Mutating a minibinder against a DinB-like protein

The binder covers a surface made of helices and loops on a DinB-like domain-containing protein from Acidobacteriota. The structures and outcomes described here all come from a structure prediction model, and none rests on a binding measurement.

Target sequence: MEQRDKDRLLSNLKSLPNELEDLLKDLDEQTLRWRPIPNKWSVKEIMCHLRDMEQLAYLARYRRILTEDNPQLANVDQDRIAFESDYINQDANAALKEFKQLRRETIQTLGATPTEVWSRSGTHETDGPLTVEQLVVRQIKGNDLNHLVQMKDIVRLKMPW

Starting binder, 63 residues: MRFFRRRMSRGERAALFIRYILRANERARDRARRPSSDFADGDYNGELYNDEEIARRVRAFLQ

Structure prediction before any mutation:
Amino acid sequence: MEQRDKDRLLSNLKSLPNELEDLLKDLDEQTLRWRPIPNKWSVKEIMCHLRDMEQLAYLARYRRILTEDNPQLANVDQDRIAFESDYINQDANAALKEFKQLRRETIQTLGATPTEVWSRSGTHETDGPLTVEQLVVRQIKGNDLNHLVQMKDIVRLKMPW
Amino acid sequence: MRFFRRRMSRGERAALFIRYILRANERARDRARRPSSDFADGDYNGELYNDEEIARRVRAFLQ
């Protein structure tokens, strides 16, 4: 991986907090807690999920890979966490604030890491070996973009203007 | 900035809701192939909606 690729990935990670802030701005509680279909997440629940995954599935894993030799990366039971944490009754703007702080820590941790060190890996319980670079790409594409689109769709459905 | 824009028509809202369900179905299928990985679908149970169920839910949403 080149320094230019690292810089691009960091730039992508930096963009999501502002997009989430803009999206959640001025949304009322009725919109934040609205589920388009029973058993599908609301905007609030997705925001709480993003906060928890930032801590448990990404920041924690980067720190371990950077300090341990090929650590074992356990699956995060996202469904159990969502159910037990009672996301629907949390404060979405508090979750956004916590997410922004955690993302800042992620960016600081990765930014301080020399580009060649991004080839260090852990062994993911389900997916096998994953490098820091591979985890960052998965965070951007599989977590950030998917959920941003999901949240935008929900808002458009609830507020059709 | 989202206020003061034109409201979506019923047809546009129907199309958006159909697209939302189809994306949810796609995520549920991916989950069934690769359970409990980092690619969470943001859904509690990965329920799949067939064409008849989609039509019923679209009608209910538009009411």

In the starting model, the binder's second and third helices lie against the target's Trp34, Pro36, Ile37 and Leu157. The long loop between those helices reaches polar target residues such as Arg61, Gln78 and Asp127. Each candidate is made by mutating the incumbent, the best binder so far, and is compared with it.

The first candidate carries Phe17→Lys and Phe61→Asn, and it ranks far lower than the starting design. Both rings originally rest on the target's Leu157, Phe17 from the second helix and Phe61 from the third, and Phe61 also meets the target's Trp34. The mutant has no reliably modelled position on the target. Polar side chains probably cover this hydrophobic patch poorly, although the double change cannot apportion the loss.

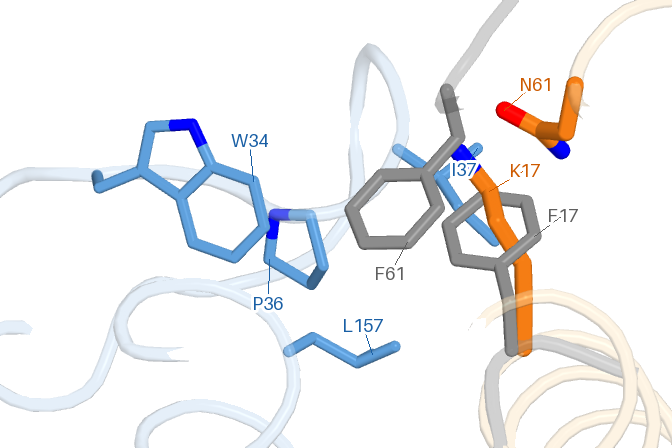
Phe17→Lys and Phe61→Asn near target Trp34, Pro36, Ile37 and Leu157, with old side chains in gray, new ones in orange and target residues in blue. Here and below, any dashes link polar atoms that lie close in one sampled model; the text goes by what most predictions agree on, which may be fewer bonds.

With Arg57→His, in the third helix, predicted binding is improved. Histidine lies against the target's Ile37 just as arginine did, while binder Arg5 gains contact with target Trp161 and binder Asp38 stops packing on target His124. A compact, largely neutral ring may suit isoleucine better than a long charged chain, but the contacts give no clear explanation. This candidate becomes the incumbent.

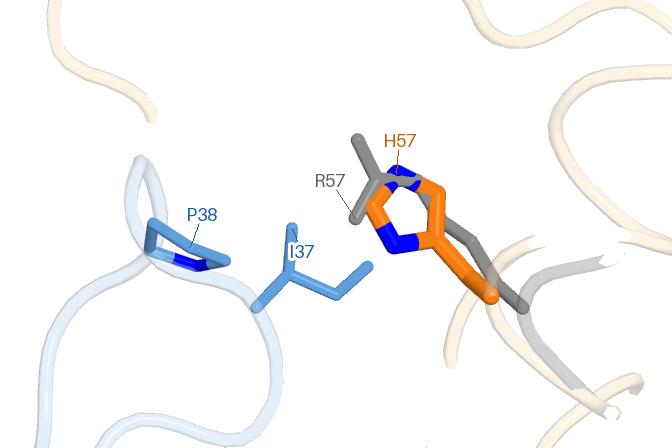
Arg57→His beside target Ile37 and Pro38.

Gly42→His, in the long loop, is predicted to be neutral. Glycine makes a backbone hydrogen bond with the target's Trp41, whereas histidine packs on Trp41 and Gln78 and hydrogen bonds to target Asp79. Other loop contacts form, but binder Asp43 loses its salt bridge to target Lys40 and binder Tyr44 its hydrogen bond to target Glu45. Gains and losses seem to cancel, and glycine stays.

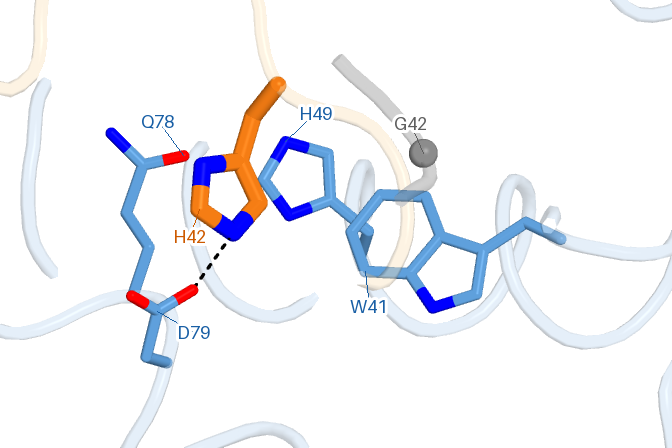
Gly42→His near target Trp41, His49, Gln78 and Asp79, with the old binder laid onto the new pose.

Tyr20→Met, Arg31→Glu and His57→Tyr together are far inferior by the score. Met20 still reaches the target's Pro36 and Leu157, exchanging Lys40 for Ile37, and Tyr57 keeps target Ile37 while adding Pro38. The clearest loss is at position 31 in the second helix, where arginine paired with target Asp79 and glutamate finds no lasting partner. Charge reversal is a plausible cause, though the other mutations may share in it.

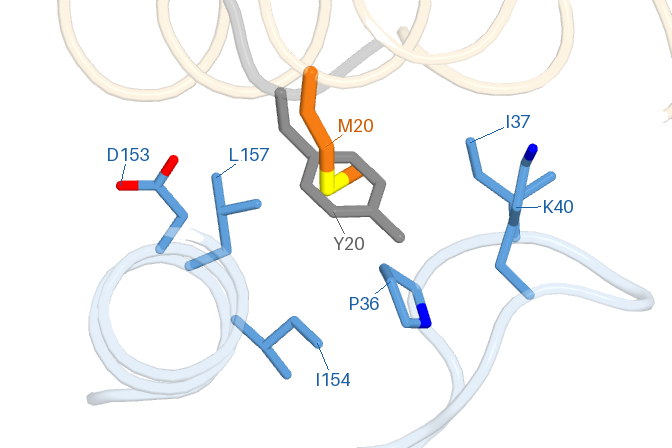
Tyr20→Met among target Pro36, Ile37, Lys40, Asp153, Ile154 and Leu157.

The next candidate combines Arg23→Glu, Ser36→Arg and Glu47→Ser, and it ranks lower. Arg23, in the second helix, packs on the target's Val149 and forms a salt bridge with its Asp153; glutamate instead puts a negative charge beside that aspartate. In the loop, Ser47 gives up the hydrogen bond to target Asn39, and Arg36 only grazes the target, as serine did. Repulsion probably contributes, but so may the loss of binder Asp43's salt bridge to target Lys40.

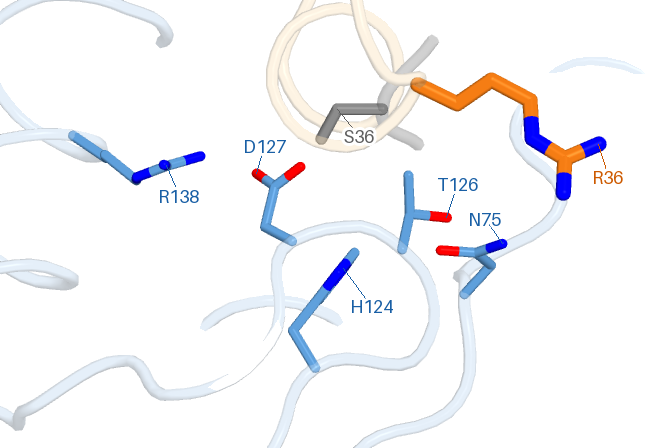
Ser36→Arg near target Asn75, His124, Thr126, Asp127 and Arg138.

Phe39→Leu leaves predicted binding essentially unchanged. The phenylalanine, in the long loop, sits against the target's Arg138 and Gly142, while the smaller leucine merely brushes target Gln78. The ring's packing thus appears dispensable in this design, but leucine offers no advantage and is not kept.

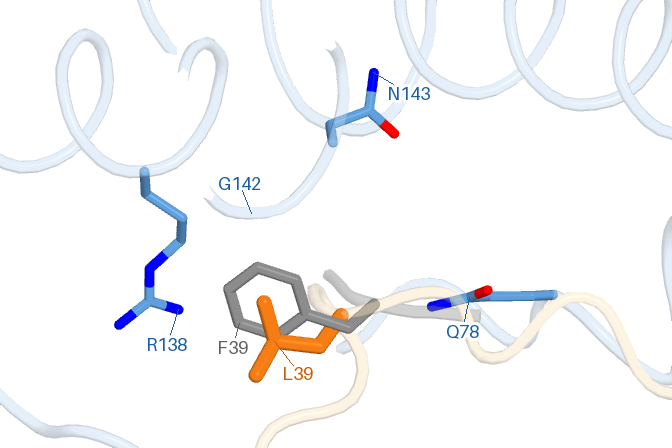
Phe39→Leu near target Gln78, Arg138, Gly142 and Asn143.

Arg5→Lys, Arg23→Leu and Asp38→Thr are jointly predicted to be deleterious. Asp38, in the loop, forms salt bridges with the target's Arg61 and Arg138 and a hydrogen bond with its His124; uncharged threonine retains only packing on Arg138. Leu23 cannot pair with target Asp153, and Lys5, in the first helix, has little of arginine's contact with target Trp161. The lost charge pairs are a likely cause, though none is tested alone.

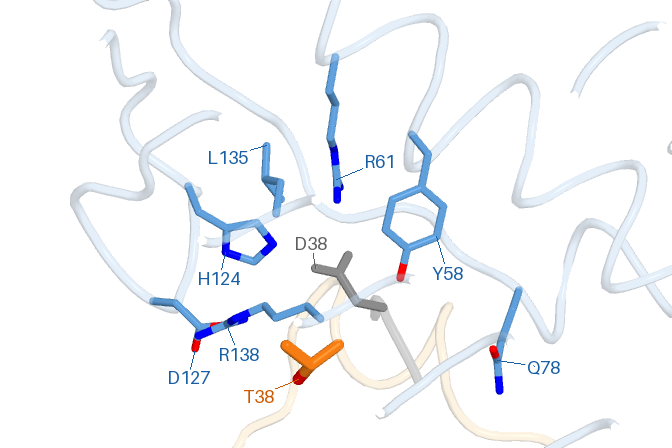
Asp38→Thr among target Tyr58, Arg61, Gln78, His124, Asp127, Leu135 and Arg138.

A candidate with Tyr44→Asn ranks about level with the incumbent and is set aside. The loop tyrosine packs on the target's Asn39 and Trp41 and hydrogen bonds to its Glu45, whereas asparagine makes only a glancing contact with target Lys40. Evidently a side chain can look well engaged and still add little to the prediction.

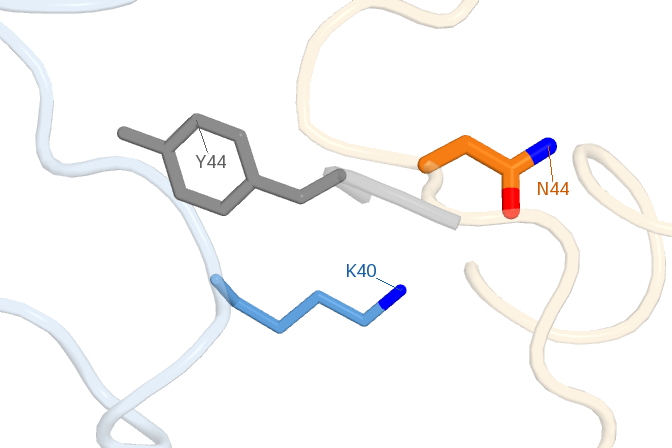
Tyr44→Asn near target Lys40, with the old binder laid onto the new pose.

When Phe17→Lys is made alone, predicted binding is reduced. In the incumbent, the ring covers the target's Pro36, Ile37 and Leu157. Lysine keeps Leu157 and hydrogen bonds to the backbone of Pro36, which apparently does not repay the lost nonpolar packing. The penalty is milder than that of the first candidate, suggesting that Phe61→Asn also did harm there, although the backgrounds differ at position 57.

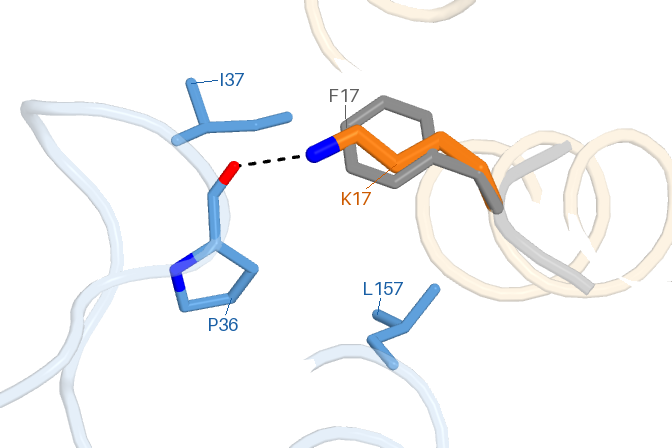
Phe17→Lys beside target Pro36, Ile37 and Leu157.

Tyr20→Ala, Ser36→Thr and Ser37→Met give a candidate that ranks far lower. Beforehand, Tyr20 spans the target's Pro36, Lys40 and Leu157, Ser37 hydrogen bonds with target Val76 and Gln78, and Ser36 makes only light contact. Afterwards the binder cannot be placed with confidence. Alanine may leave a gap under the helix, and methionine may crowd the loop, but these effects cannot be separated.

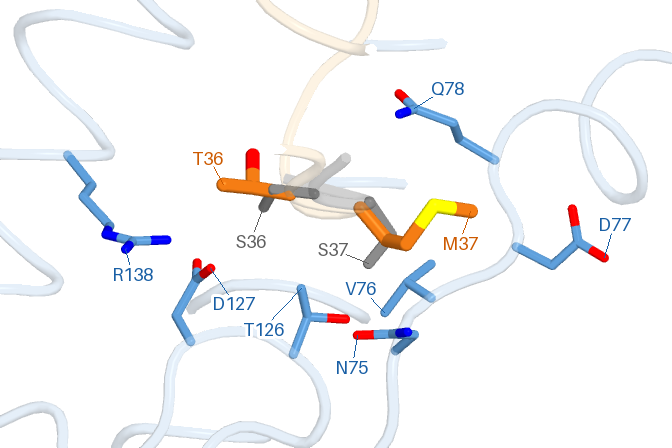
Ser37→Met and Ser36→Thr near target Asn75, Val76, Asp77, Gln78, Thr126, Asp127 and Arg138.

The score is about the same after Pro35→Arg. This loop proline has no persistent contact with the target, and arginine scarcely reaches target Thr126. The position seems to lie too far from the surface for the added charge to matter, so proline remains.

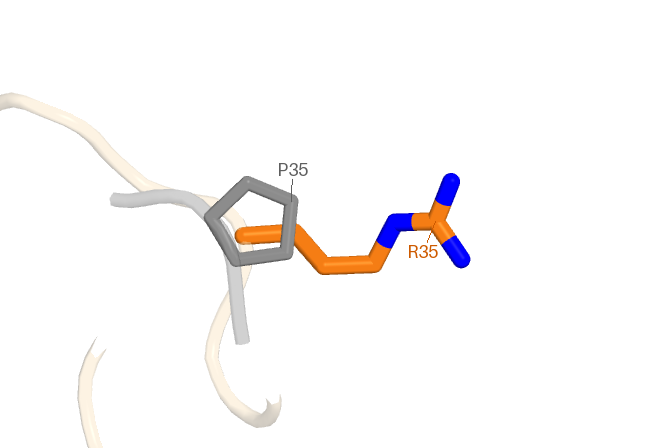
Pro35→Arg, with no target residue close enough to be drawn.

Ala40→Met with Tyr44→Ser is likewise predicted to be neutral and is not adopted. Methionine loses alanine's contact with the target's His49, and serine trades tyrosine's interactions for a light touch on target Lys40. Binder Asn45 gains a hydrogen bond to that lysine, which may compensate. Once more, the loop manages without its tyrosine.

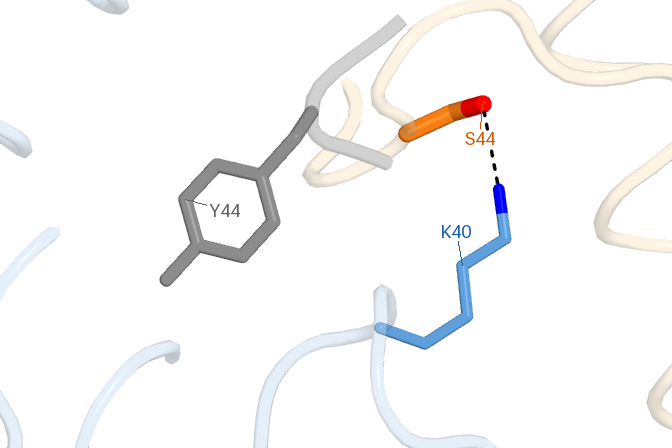
Tyr44→Ser near target Lys40, with the old binder laid onto the new pose.

The combination of Met8→Leu, Tyr44→Gly and Phe61→Tyr is superior by the score. Leu8, in the loop before the second helix, preserves methionine's packing and backbone hydrogen bond with the target's Pro160, while Gly44 hardly meets the target. Tyr61 still packs on target Trp34 and Leu157 and adds a hydrogen bond to the backbone of Leu157. Adding a hydroxyl without surrendering the ring is an attractive explanation, but no variant isolates it. All three mutations pass into the new incumbent.

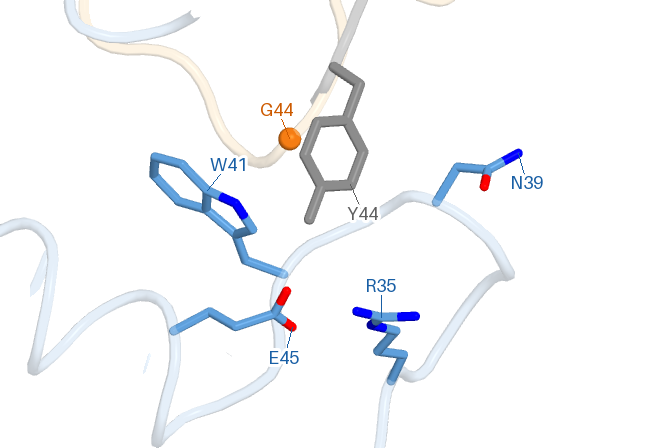
Tyr44→Gly near target Arg35, Asn39, Trp41 and Glu45.

Predicted binding is reduced by Leu16→Lys, Gly44→Arg and Asn45→Asp, despite several new contacts. Arg44 packs on the target's Trp41, and Asp45 meets target Asn39 and forms a salt bridge with Lys40, where their predecessors made little contact. In the second helix, Leu16 lay against target Arg156; lysine instead packs on target Leu157 and hydrogen bonds to the backbone of Arg156 and Met159. Binder Leu8 also slips from target Pro160 to Trp161. Bringing a charge to this hydrophobic edge may be costly, but the contacts do not settle the cause.

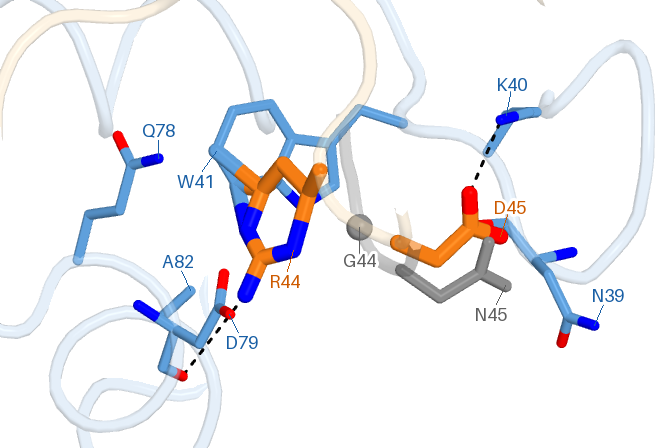
Gly44→Arg and Asn45→Asp near target Asn39, Lys40, Trp41, Gln78, Asp79 and Ala82.

Tyr49→Arg paired with Tyr61→Val is predicted to be strongly deleterious. Tyr49, late in the long loop, rests on the target's Lys40, whereas arginine only skims target Ile37 and Asn39. Val61 loses the packing on target Trp34 and Leu157 along with the hydrogen bond, and is left grazing Pro36. Valine is hydrophobic but probably too short, and arginine may be unwelcome near a lysine. Either lost ring could account for the drop.

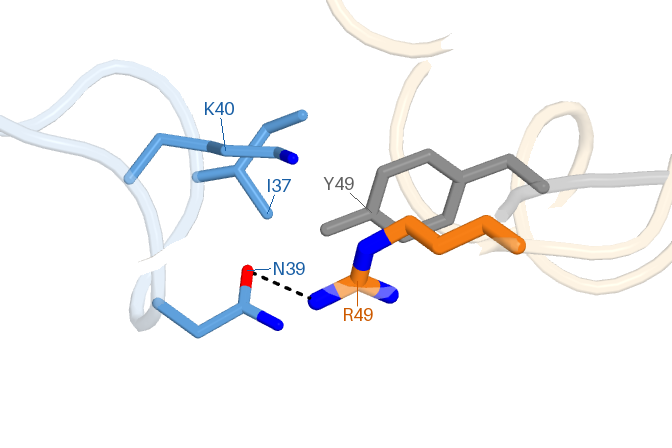
Tyr49→Arg near target Ile37, Asn39 and Lys40.

A candidate bearing Asp41→Ala and Asn45→Ser ranks higher. At position 41, both residues make only slight contact around the target's Gln78 and His147. Ser45 hydrogen bonds to target Lys40 through both backbone and side chain, where asparagine was loosely engaged. Binder Arg34 also gains a salt bridge to target Asp127, and binder Ala40 a backbone hydrogen bond to target Gln78. Smaller side chains, with one unpaired charge removed, may let the loop settle closer. The two mutations are carried forward together.

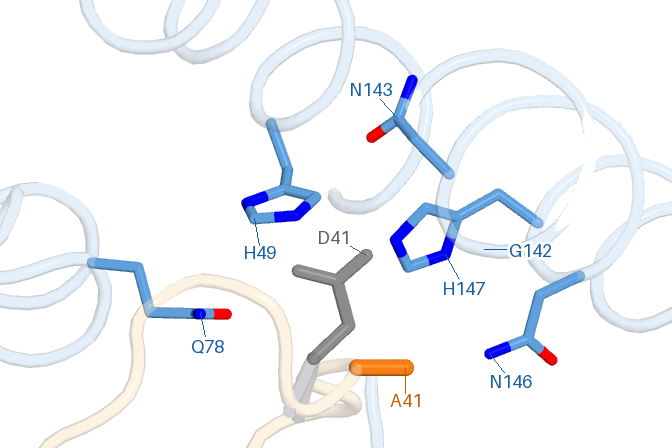
Asp41→Ala near target His49, Gln78, Gly142, Asn143, Asn146 and His147.

Arg7→Pro, Ala24→Ser and Gly42→His produce no appreciable change in rank. Position 7 remains at the fringe, while Ser24, in the second helix, adds a hydrogen bond to the target's Lys40. His42 replaces glycine's backbone bond to target Gln78 with packing on Trp41 and Gln78 and hydrogen bonds to Asp79 and Gln150. However, binder Arg34 and Ser37 lose their bonds to target Asp127, and binder Ala40 its bond to Gln78. The loop again appears to exchange one set of contacts for another, and the incumbent stands.

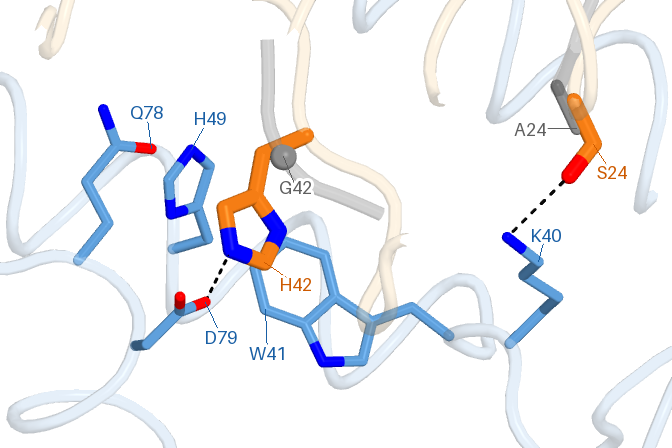
Gly42→His and Ala24→Ser near target Lys40, Trp41, His49, Gln78 and Asp79.

By itself, Arg7→Pro is also predicted to be neutral. Neither residue does more than brush the target's Pro160 and Trp161, which suggests a tolerant position. Binder Arg5 moves near the like-charged target Arg156 without evident penalty. Arginine is retained.

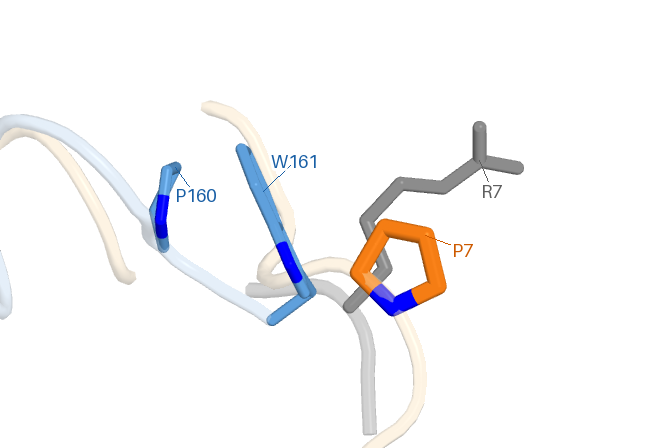
Arg7→Pro beside target Pro160 and Trp161.

With Arg13→Ala, near the start of the second helix, predicted binding is about the same. Arginine packs on the target's Pro160 and alanine on its Trp161. Binder Leu8 also leaves Pro160 for Trp161, which gains contacts with binder Arg10 and Tyr61. The target's tail seems to accept either arrangement, and the mutation is not kept.

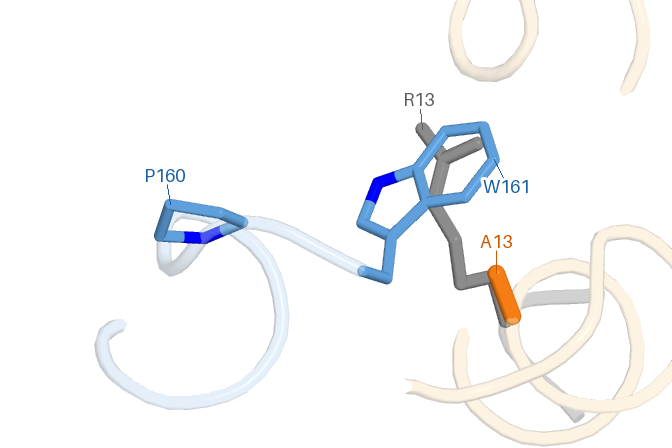
Arg13→Ala beside target Pro160 and Trp161.

The best design overall therefore carries Met8→Leu, Asp41→Ala, Tyr44→Gly, Asn45→Ser, Arg57→His and Phe61→Tyr. It ranks far higher than the start, and its interface is predicted with confidence.

Final binder: MRFFRRRLSRGERAALFIRYILRANERARDRARRPSSDFAAGDGSGELYNDEEIARHVRAYLQ

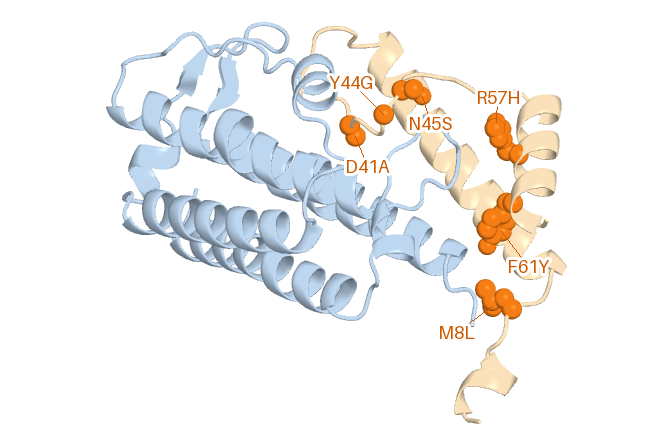
The whole final complex, with the target in pale blue, the binder in pale orange and side chains that differ from the start as orange spheres.

For this target, the predictions favor aromatic cover over the patch formed by its Trp34, Pro36, Ile37 and Leu157. Binder Phe17, Tyr20 and Tyr61 supply that cover, supported by Ile21, Tyr49 and His57. Single mutations support phenylalanine over lysine at 17 and histidine over arginine at 57; the case for the other rings rests on combined changes. Alongside the patch, the favored design keeps leucines at 8 and 16 against target Pro160 and Arg156.

Farther out, the predictions favor complementary charges: binder Arg19 and Arg23 at target Asp153, Arg31 at Asp79, Arg34 at Asp127, Asp38 at Arg61 and Asp43 at Lys40. They also favor small loop residues at 41, 44 and 45, with serine at 45 able to bond to target Lys40. Positions 7, 13, 35, 39 and 42 tolerate the replacements tried, without gain. The changes to avoid, on this computed evidence, are putting charged or short side chains in place of the rings over the hydrophobic patch, and removing or reversing the paired charges at 23, 31 and 38.